Client: Which surface of the target does this minibinder cover?

Consultant: It covers a helix near the C-terminus of YwlE, a bacterial low molecular weight protein-tyrosine-phosphatase, plus neighbouring loops. The patch is acidic at one end and largely nonpolar further along.

Client: Here is the target: MNFLFICSKNQWRSPTAERIFGSHIGIHTRSAGTSRNARHSVNHADIEWADLIFVMEHKHKKHLAQYFGNLLSTKTVIVLDISDDYGYMDDELIEILTLSVSPYLPSLEPTT

And the starting binder: MTETERRIAQTLREIEELLRGFPPGVRRAAHRIIAIRAEANRHDPARRLRQLLWVRSELTRRLANHRARALGLGPSARQ

Here is the predicted structure of the unmutated complex.
Amino acid sequence: MNFLFICSKNQWRSPTAERIFGSHIGIHTRSAGTSRNARHSVNHADIEWADLIFVMEHKHKKHLAQYFGNLLSTKTVIVLDISDDYGYMDDELIEILTLSVSPYLPSLEPTT
Amino acid sequence: MTETERRIAQTLREIEELLRGFPPGVRRAAHRIIAIRAEANRHDPARRLRQLLWVRSELTRRLANHRARALGLGPSARQ
Repeated sequence: MNFLFICSKNQWRSPTAERIFGSHIGIHTRSAGTSRNARHSVNHADIEWADLIFVMEHKHKKHLAQYFGNLLSTKTVIVLDISDDYGYMDDELIEILTLSVSPYLPSLEPTT
Repeated sequence: MTETERRIAQTLREIEELLRGFPPGVRRAAHRIIAIRAEANRHDPARRLRQLLWVRSELTRRLANHRARALGLGPSARQ
């Protein structure tokens, strides 16, 4: 199952999510940014690859809809509501992501 | 009221108590996912309870890690 995490610059929030969920069995992760100067700017291949798209803020969902509308129409986009207040691997950010994303993980008990 | 519904109410009270030891960002994230899952499972209280038990377990585990770091001179130690 392919999870794509989106923030603005792909420096802090989305790379943290990519790392902490990337080791989960049955999950493959990518991260990208909506900004042209992001570490990795989101592209059509990323959207096609994703089974679930997690965006940190509503503005990121709006950006994806504007630039990838047709491709995005078949994708599930989940808004996490995580503000740009955290550095990479910040302990508070990790806990916020764990609570917010873990319910979507395929587990050995798929009812979670 | 069923036993499952009683356990849901008790588990929610325990989660709120645990959240008092966490920053506002973590509290908001927990409240958000609890609300989403309550709506998604409004007709499946057993599933709702299982998800709440997972939240309680995660917060308990995280709080234990905070206490261990504080006692062992963790980087965010109180002094």

How do they meet?

Consultant: The binder's second and third helices lie against target Ile96, Leu99 and Pro103. Binder Arg62 forms salt bridges with target Asp91 and Glu95, and binder Arg69 with Asp91. All structures and binding effects here are computed, not measured.

Client: What do R32L and R62L do?

Consultant: This mutant ranks lower than the start. In the binder's third helix, Leu62 touches target Glu95 and Leu99 but cannot replace arginine's salt bridges or its hydrogen bond to the Asp91 backbone. In the second, Leu32 only grazes target Leu80, where arginine rested. Lost charge pairing is a likely cost, though neither mutation is isolated.

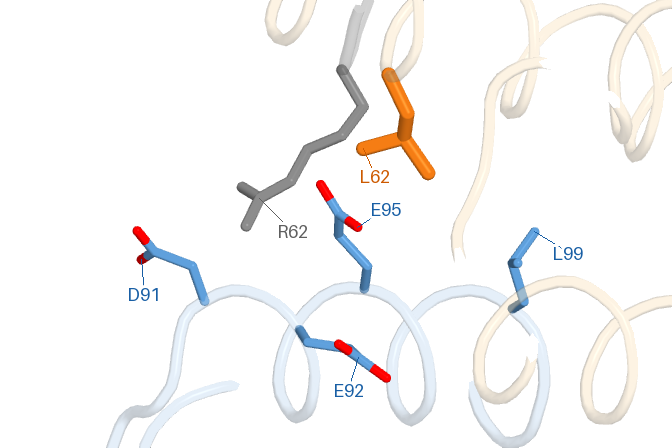
R62L beside target Asp91, Glu95 and Leu99, with the old side chain gray, the new one orange and target residues blue. The close-ups each come from a single predicted structure, whose polar contacts are dashed; a bond that most other predictions lack is treated as absent in the text.

Client: And G25V with R37L, in the second helix?

Consultant: Predicted affinity decreases sharply. Binder Gly25 originally skims target Tyr86, Glu92 and Ile96, while Arg37 skims target Pro103 and Tyr104. The mutant cannot be placed reliably, so there are no new contacts to explain the drop.

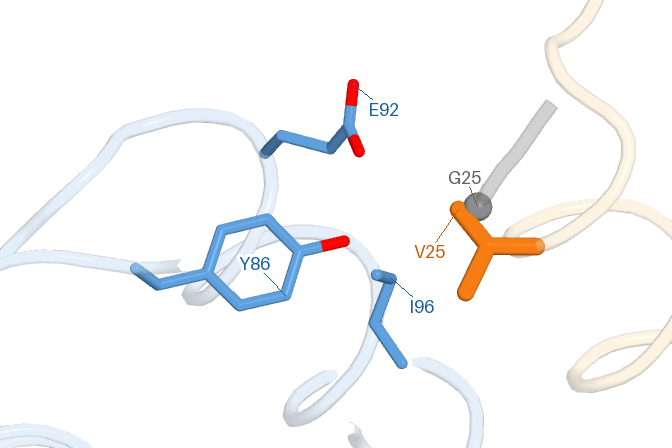
G25V with target Tyr86, Glu92 and Ile96.

Client: What about R37M and H66R?

Consultant: The pair is predicted to boost binding, giving the best design so far. Binder Met37 settles against target Pro103, a nonpolar ring suited to methionine. In the third helix, Arg66 forms a salt bridge with target Glu95, where histidine had no lasting partner. Either could supply the gain, and both carry forward.

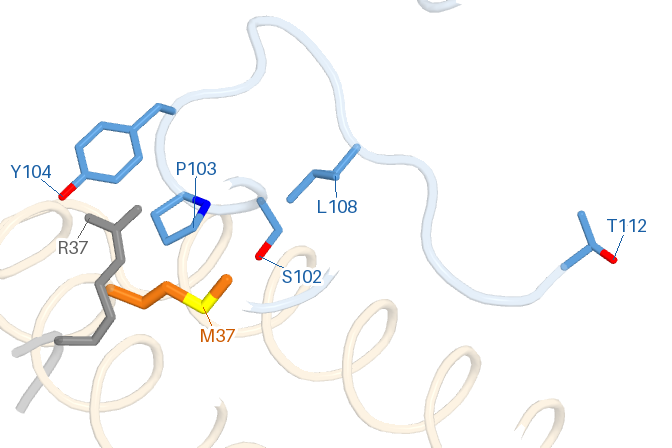
R37M near target Ser102, Pro103 and Tyr104.

Client: How do W54Y and L71A fare in the third helix?

Consultant: They come out ahead in the prediction, and both are kept. Binder Tyr54 retains tryptophan's contacts with target Ser102 and Leu108 but trades Thr98 for Leu105. Binder Phe22 and Val26 also gain contact with target Glu95. Position 71 stays off the interface, so a better fit of the smaller ring is plausible but unproven.

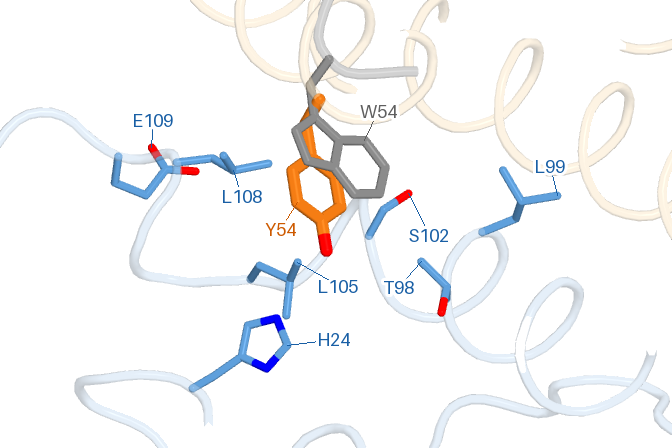
W54Y among target Thr98, Ser102, Leu105 and Leu108.

Client: What happens with P23Y and R32I?

Consultant: The mutant ranks far lower than the best design so far. Beforehand, binder loop residue Pro23 rests on target Glu92, and binder Arg32 hydrogen-bonds to the backbone of target Val79 and Leu80. Isoleucine's side chain cannot make those bonds, but without a dependable model of the complex the cause is uncertain.

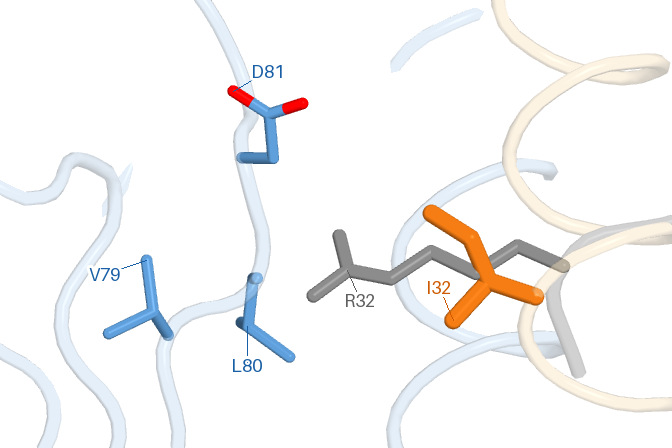
R32I beside target Val79, Leu80 and Asp81.

Client: And R50F with L59F, in the third helix?

Consultant: They underperform badly in silico. Binder Phe50 gives up arginine's hydrogen bond to the target's Leu108 backbone and its contact with Pro110. Binder Phe59 meets target Leu99 just as leucine did, while binder Arg32 loses its backbone bonds. The rings seem to offer little in return.

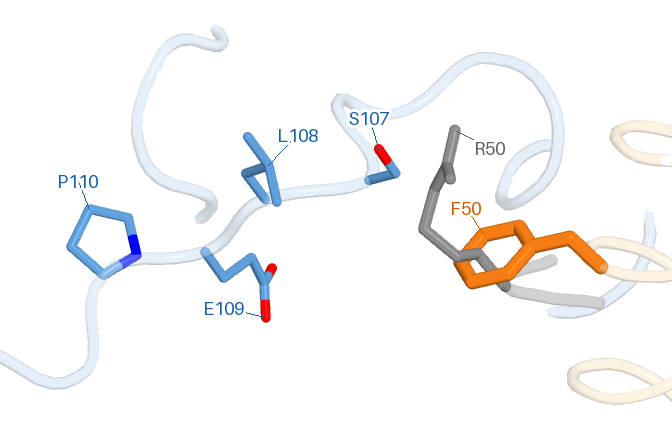
R50F near target Leu108, Glu109 and Pro110.

Client: What of A29I, I36E, R66K and R69L together?

Consultant: They are predicted to diminish binding. In the binder's second helix, Ile29 adds target Leu99 to its Ile96 contact, but Glu36 loses isoleucine's hold on target Pro103. Binder Lys66 preserves the bridge to target Glu95, whereas Leu69 drops the one to target Asp91. Those losses may outweigh the added packing.

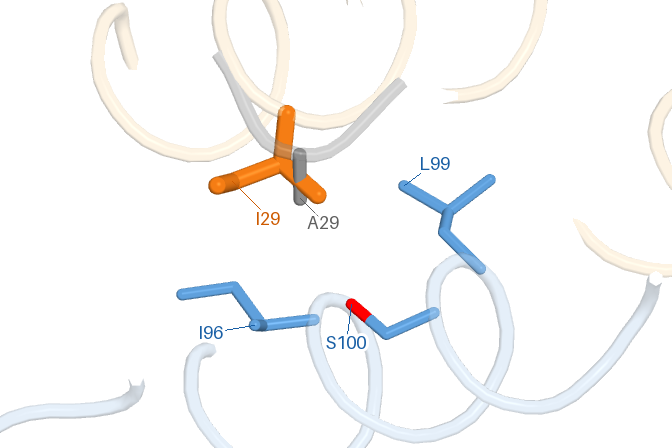
A29I with target Ile96, Leu99 and Ser100.

Client: How about G25A, R32K, I33A and A46E?

Consultant: Predicted affinity increases, and all four join the best design so far. Binder Lys32 exchanges arginine's backbone bonds for a salt bridge with target Asp81. Binder Ala33 keeps target Pro103 but releases Ser100 and Leu99, the latter now met by binder Ala29 and Ala30. Perhaps the smaller residue lets the helix settle closer. Binder Ala25 makes only glancing contact and Glu46 nothing steady, though credit cannot be divided.

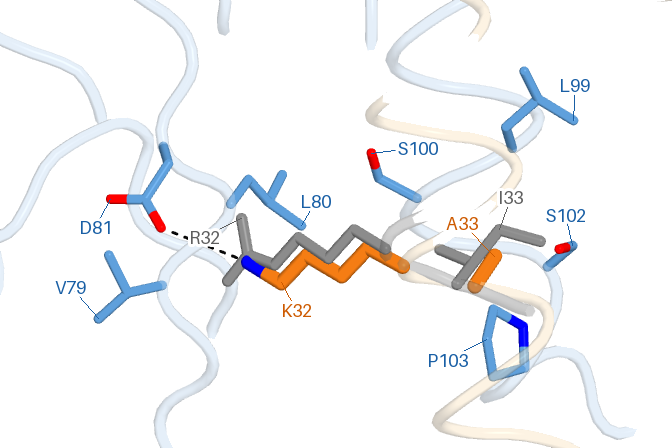
R32K and I33A with target Asp81, Leu99 and Pro103.

Client: What do R48F and E58V change?

Consultant: The ranking is essentially unchanged, so neither is kept. In the binder's third helix, Val58 touches target Thr98 as glutamate did, suggesting that this contact needs no charge. Position 48 remains outside the interface.

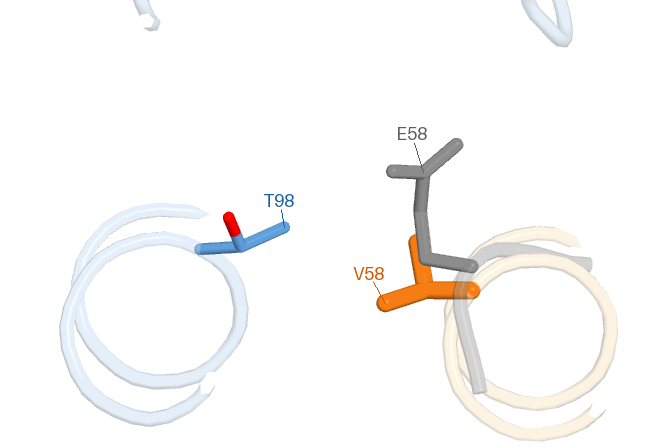
E58V beside target Thr98.

Client: And R7S with R56S?

Consultant: They come out about level in the prediction and are set aside. Position 7, in the binder's first helix, has no regular target partner. In the third, Ser56 loses arginine's hydrogen bond to the target's Thr112 backbone, which therefore seems dispensable.

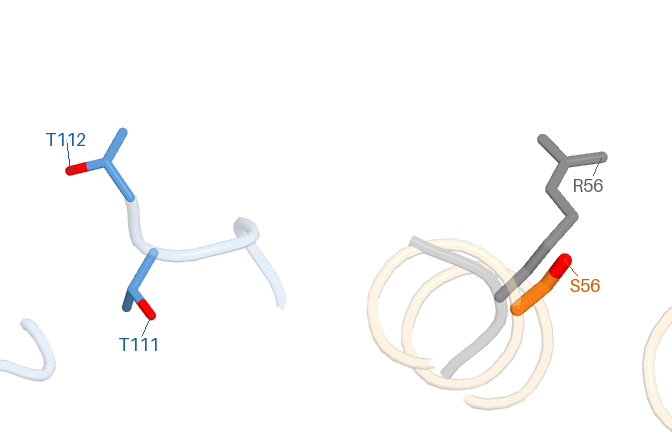
R56S near target Thr111 and Thr112.

Client: What follows from A25K, V26L, A29I and R66T?

Consultant: This mutant falls far behind in the prediction. Binder Lys25 gains bonds to target Tyr86 and Glu92, Leu26 adds target Ile96, and Ile29 keeps alanine's partners. However, binder Thr66 loses the bridge to target Glu95, and binder Phe22 and Pro23 lose their packing. The new contacts apparently cannot compensate.

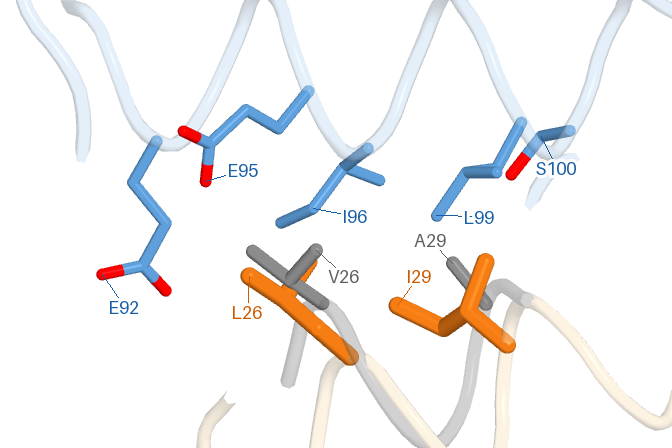
V26L and A29I with target Glu95, Ile96 and Leu99.

Client: What about A25E and A33Y?

Consultant: They are predicted to diminish binding greatly. Binder Glu25 still only brushes the target, but brings negative charge near its Glu92. Binder Tyr33 adds target Leu99 and Ser100, while binder Ala29 and Leu59 lose Leu99. Crowding by the ring, charge repulsion or both could be responsible.

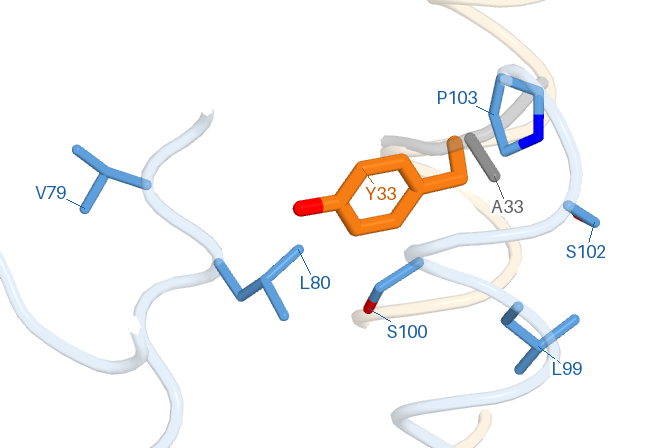
A33Y among target Leu99, Ser100 and Pro103.

Client: And V26Y with R56T?

Consultant: The pair ranks much lower. Binder Tyr26 reaches beyond target Glu95 to Ile96 and Leu99, but binder Phe22, Pro23 and Ala29 each lose packing. Binder Thr56 drops the bond to target Thr112, a loss tolerated with serine, so the bulky tyrosine is the likelier cause.

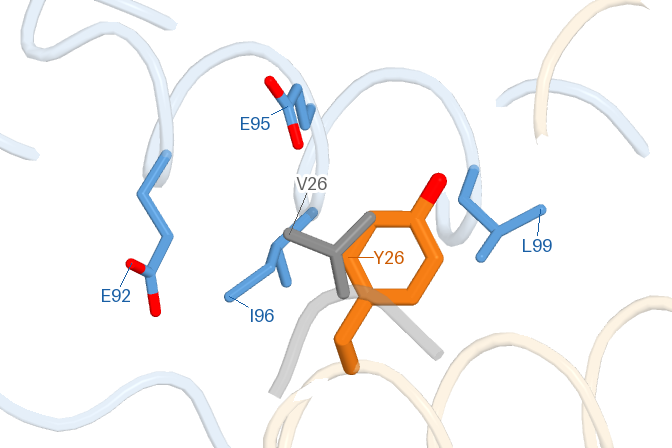
V26Y near target Glu95, Ile96 and Leu99.

Client: How do A25R, Y54W, L59V and A64R do?

Consultant: Predicted affinity holds about steady, and none carries forward. Binder Arg25 gains a salt bridge to target Asp85 and a hydrogen bond to Tyr86. Binder Trp54 trades target Leu105 for Thr98, the shorter Val59 scarcely reaches target Leu99, and position 64 stays unengaged. Gains and losses may cancel.

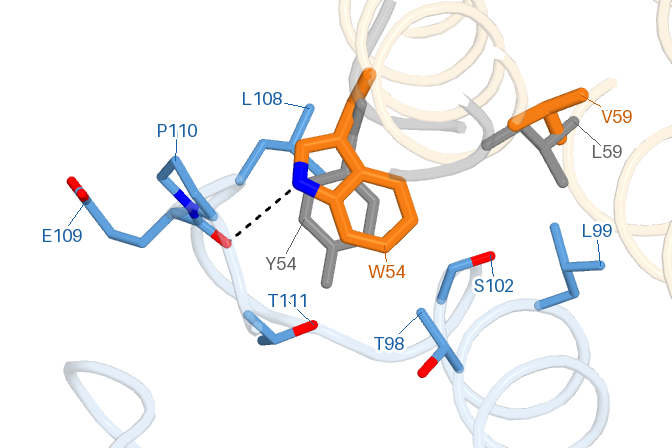
Y54W and L59V with target Thr98, Leu99, Ser102 and Leu108.

Client: What of R7K and P23S?

Consultant: They perform much the same in silico and are not retained. Binder Ser23 hydrogen-bonds to target Glu92 where proline leaned on it, seemingly an even exchange. Binder Lys7 stays away from the interface.

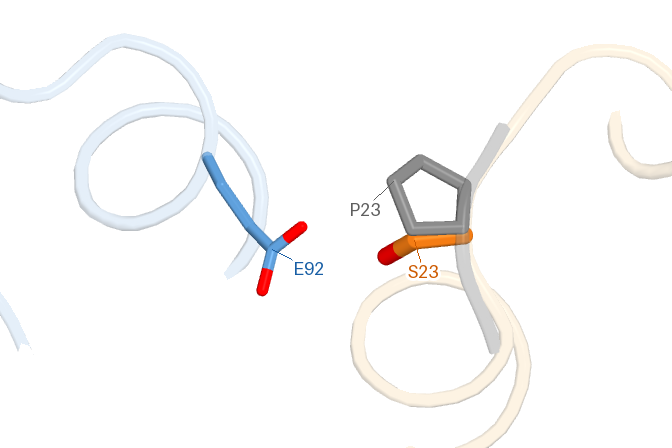
P23S beside target Glu92.

Client: And R50V, L53Y, R66D and R69M, all in the third helix?

Consultant: Predicted affinity decreases steeply. None of the new residues keeps steady contact. The binder loses the bridges from Arg66 and Arg69 to target Glu95 and Asp91, plus the backbone bond from Leu53 to target Thr111. Aspartate may also be repelled by this acidic patch.

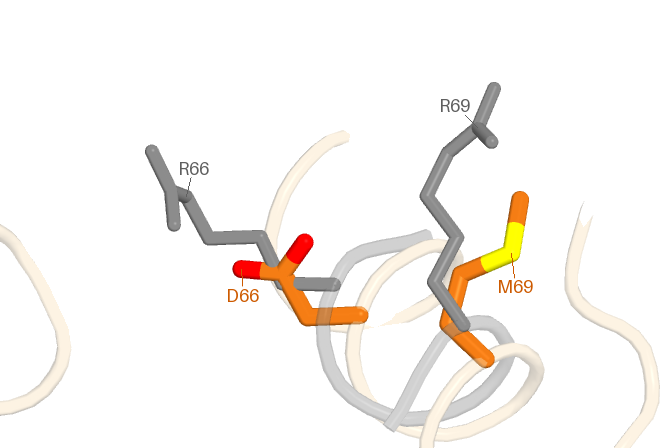
R66D and R69M, with the old binder laid onto the new pose.

Client: What about A25Y and R66S?

Consultant: That mutant underperforms in silico. Binder Tyr25, like alanine, only skims target Tyr86, Glu92 and Ile96. Binder Ser66 loses the bridge to target Glu95, and binder Arg62 its bond to the target's Asp91 backbone, which may explain the decline.

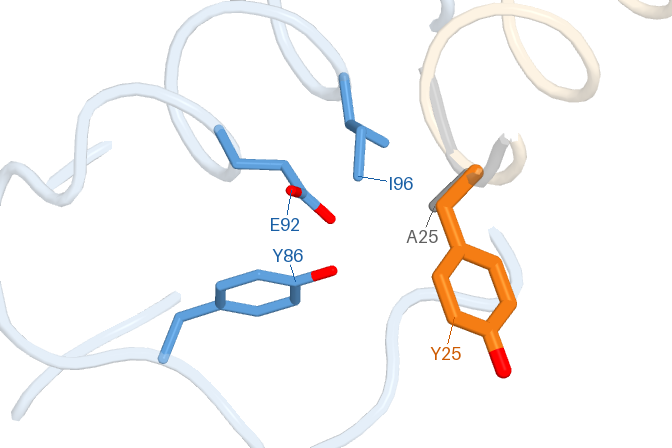
A25Y with target Tyr86, Glu92 and Ile96.

Client: Which design is best overall?

Consultant: The one carrying G25A, R32K, I33A, R37M, A46E, W54Y, H66R and L71A. It ranks far higher than the start, and its interface is confidently predicted. Its sequence is: MTETERRIAQTLREIEELLRGFPPAVRRAAHKAIAIMAEANRHDPERRLRQLLYVRSELTRRLANRRARAAGLGPSARQ

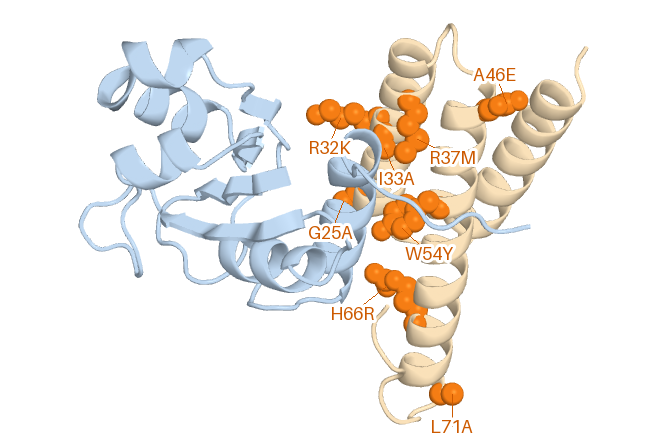
The final complex, with the target pale blue, the binder pale orange and side chains that differ from the start as orange spheres.

Client: So what does this target want from a binder?

Consultant: The predictions favor positive side chains facing its acids: arginines at binder positions 62, 66 and 69 for target Asp91 and Glu95, and lysine at 32 for target Asp81. They favor compact binder residues, Val26, Ala29, Ala30 and Ala33, along the target helix. Larger side chains complete the packing, with binder Leu59 on target Leu99, binder Ile36 and Met37 on target Pro103, and binder Tyr54 on target Leu105 and Leu108.

They argue against removing those positive charges or putting large rings at binder positions 26 and 33, while 56 and 58 appear tolerant. Because the mutations come in groups, each preference for a single position remains an inference.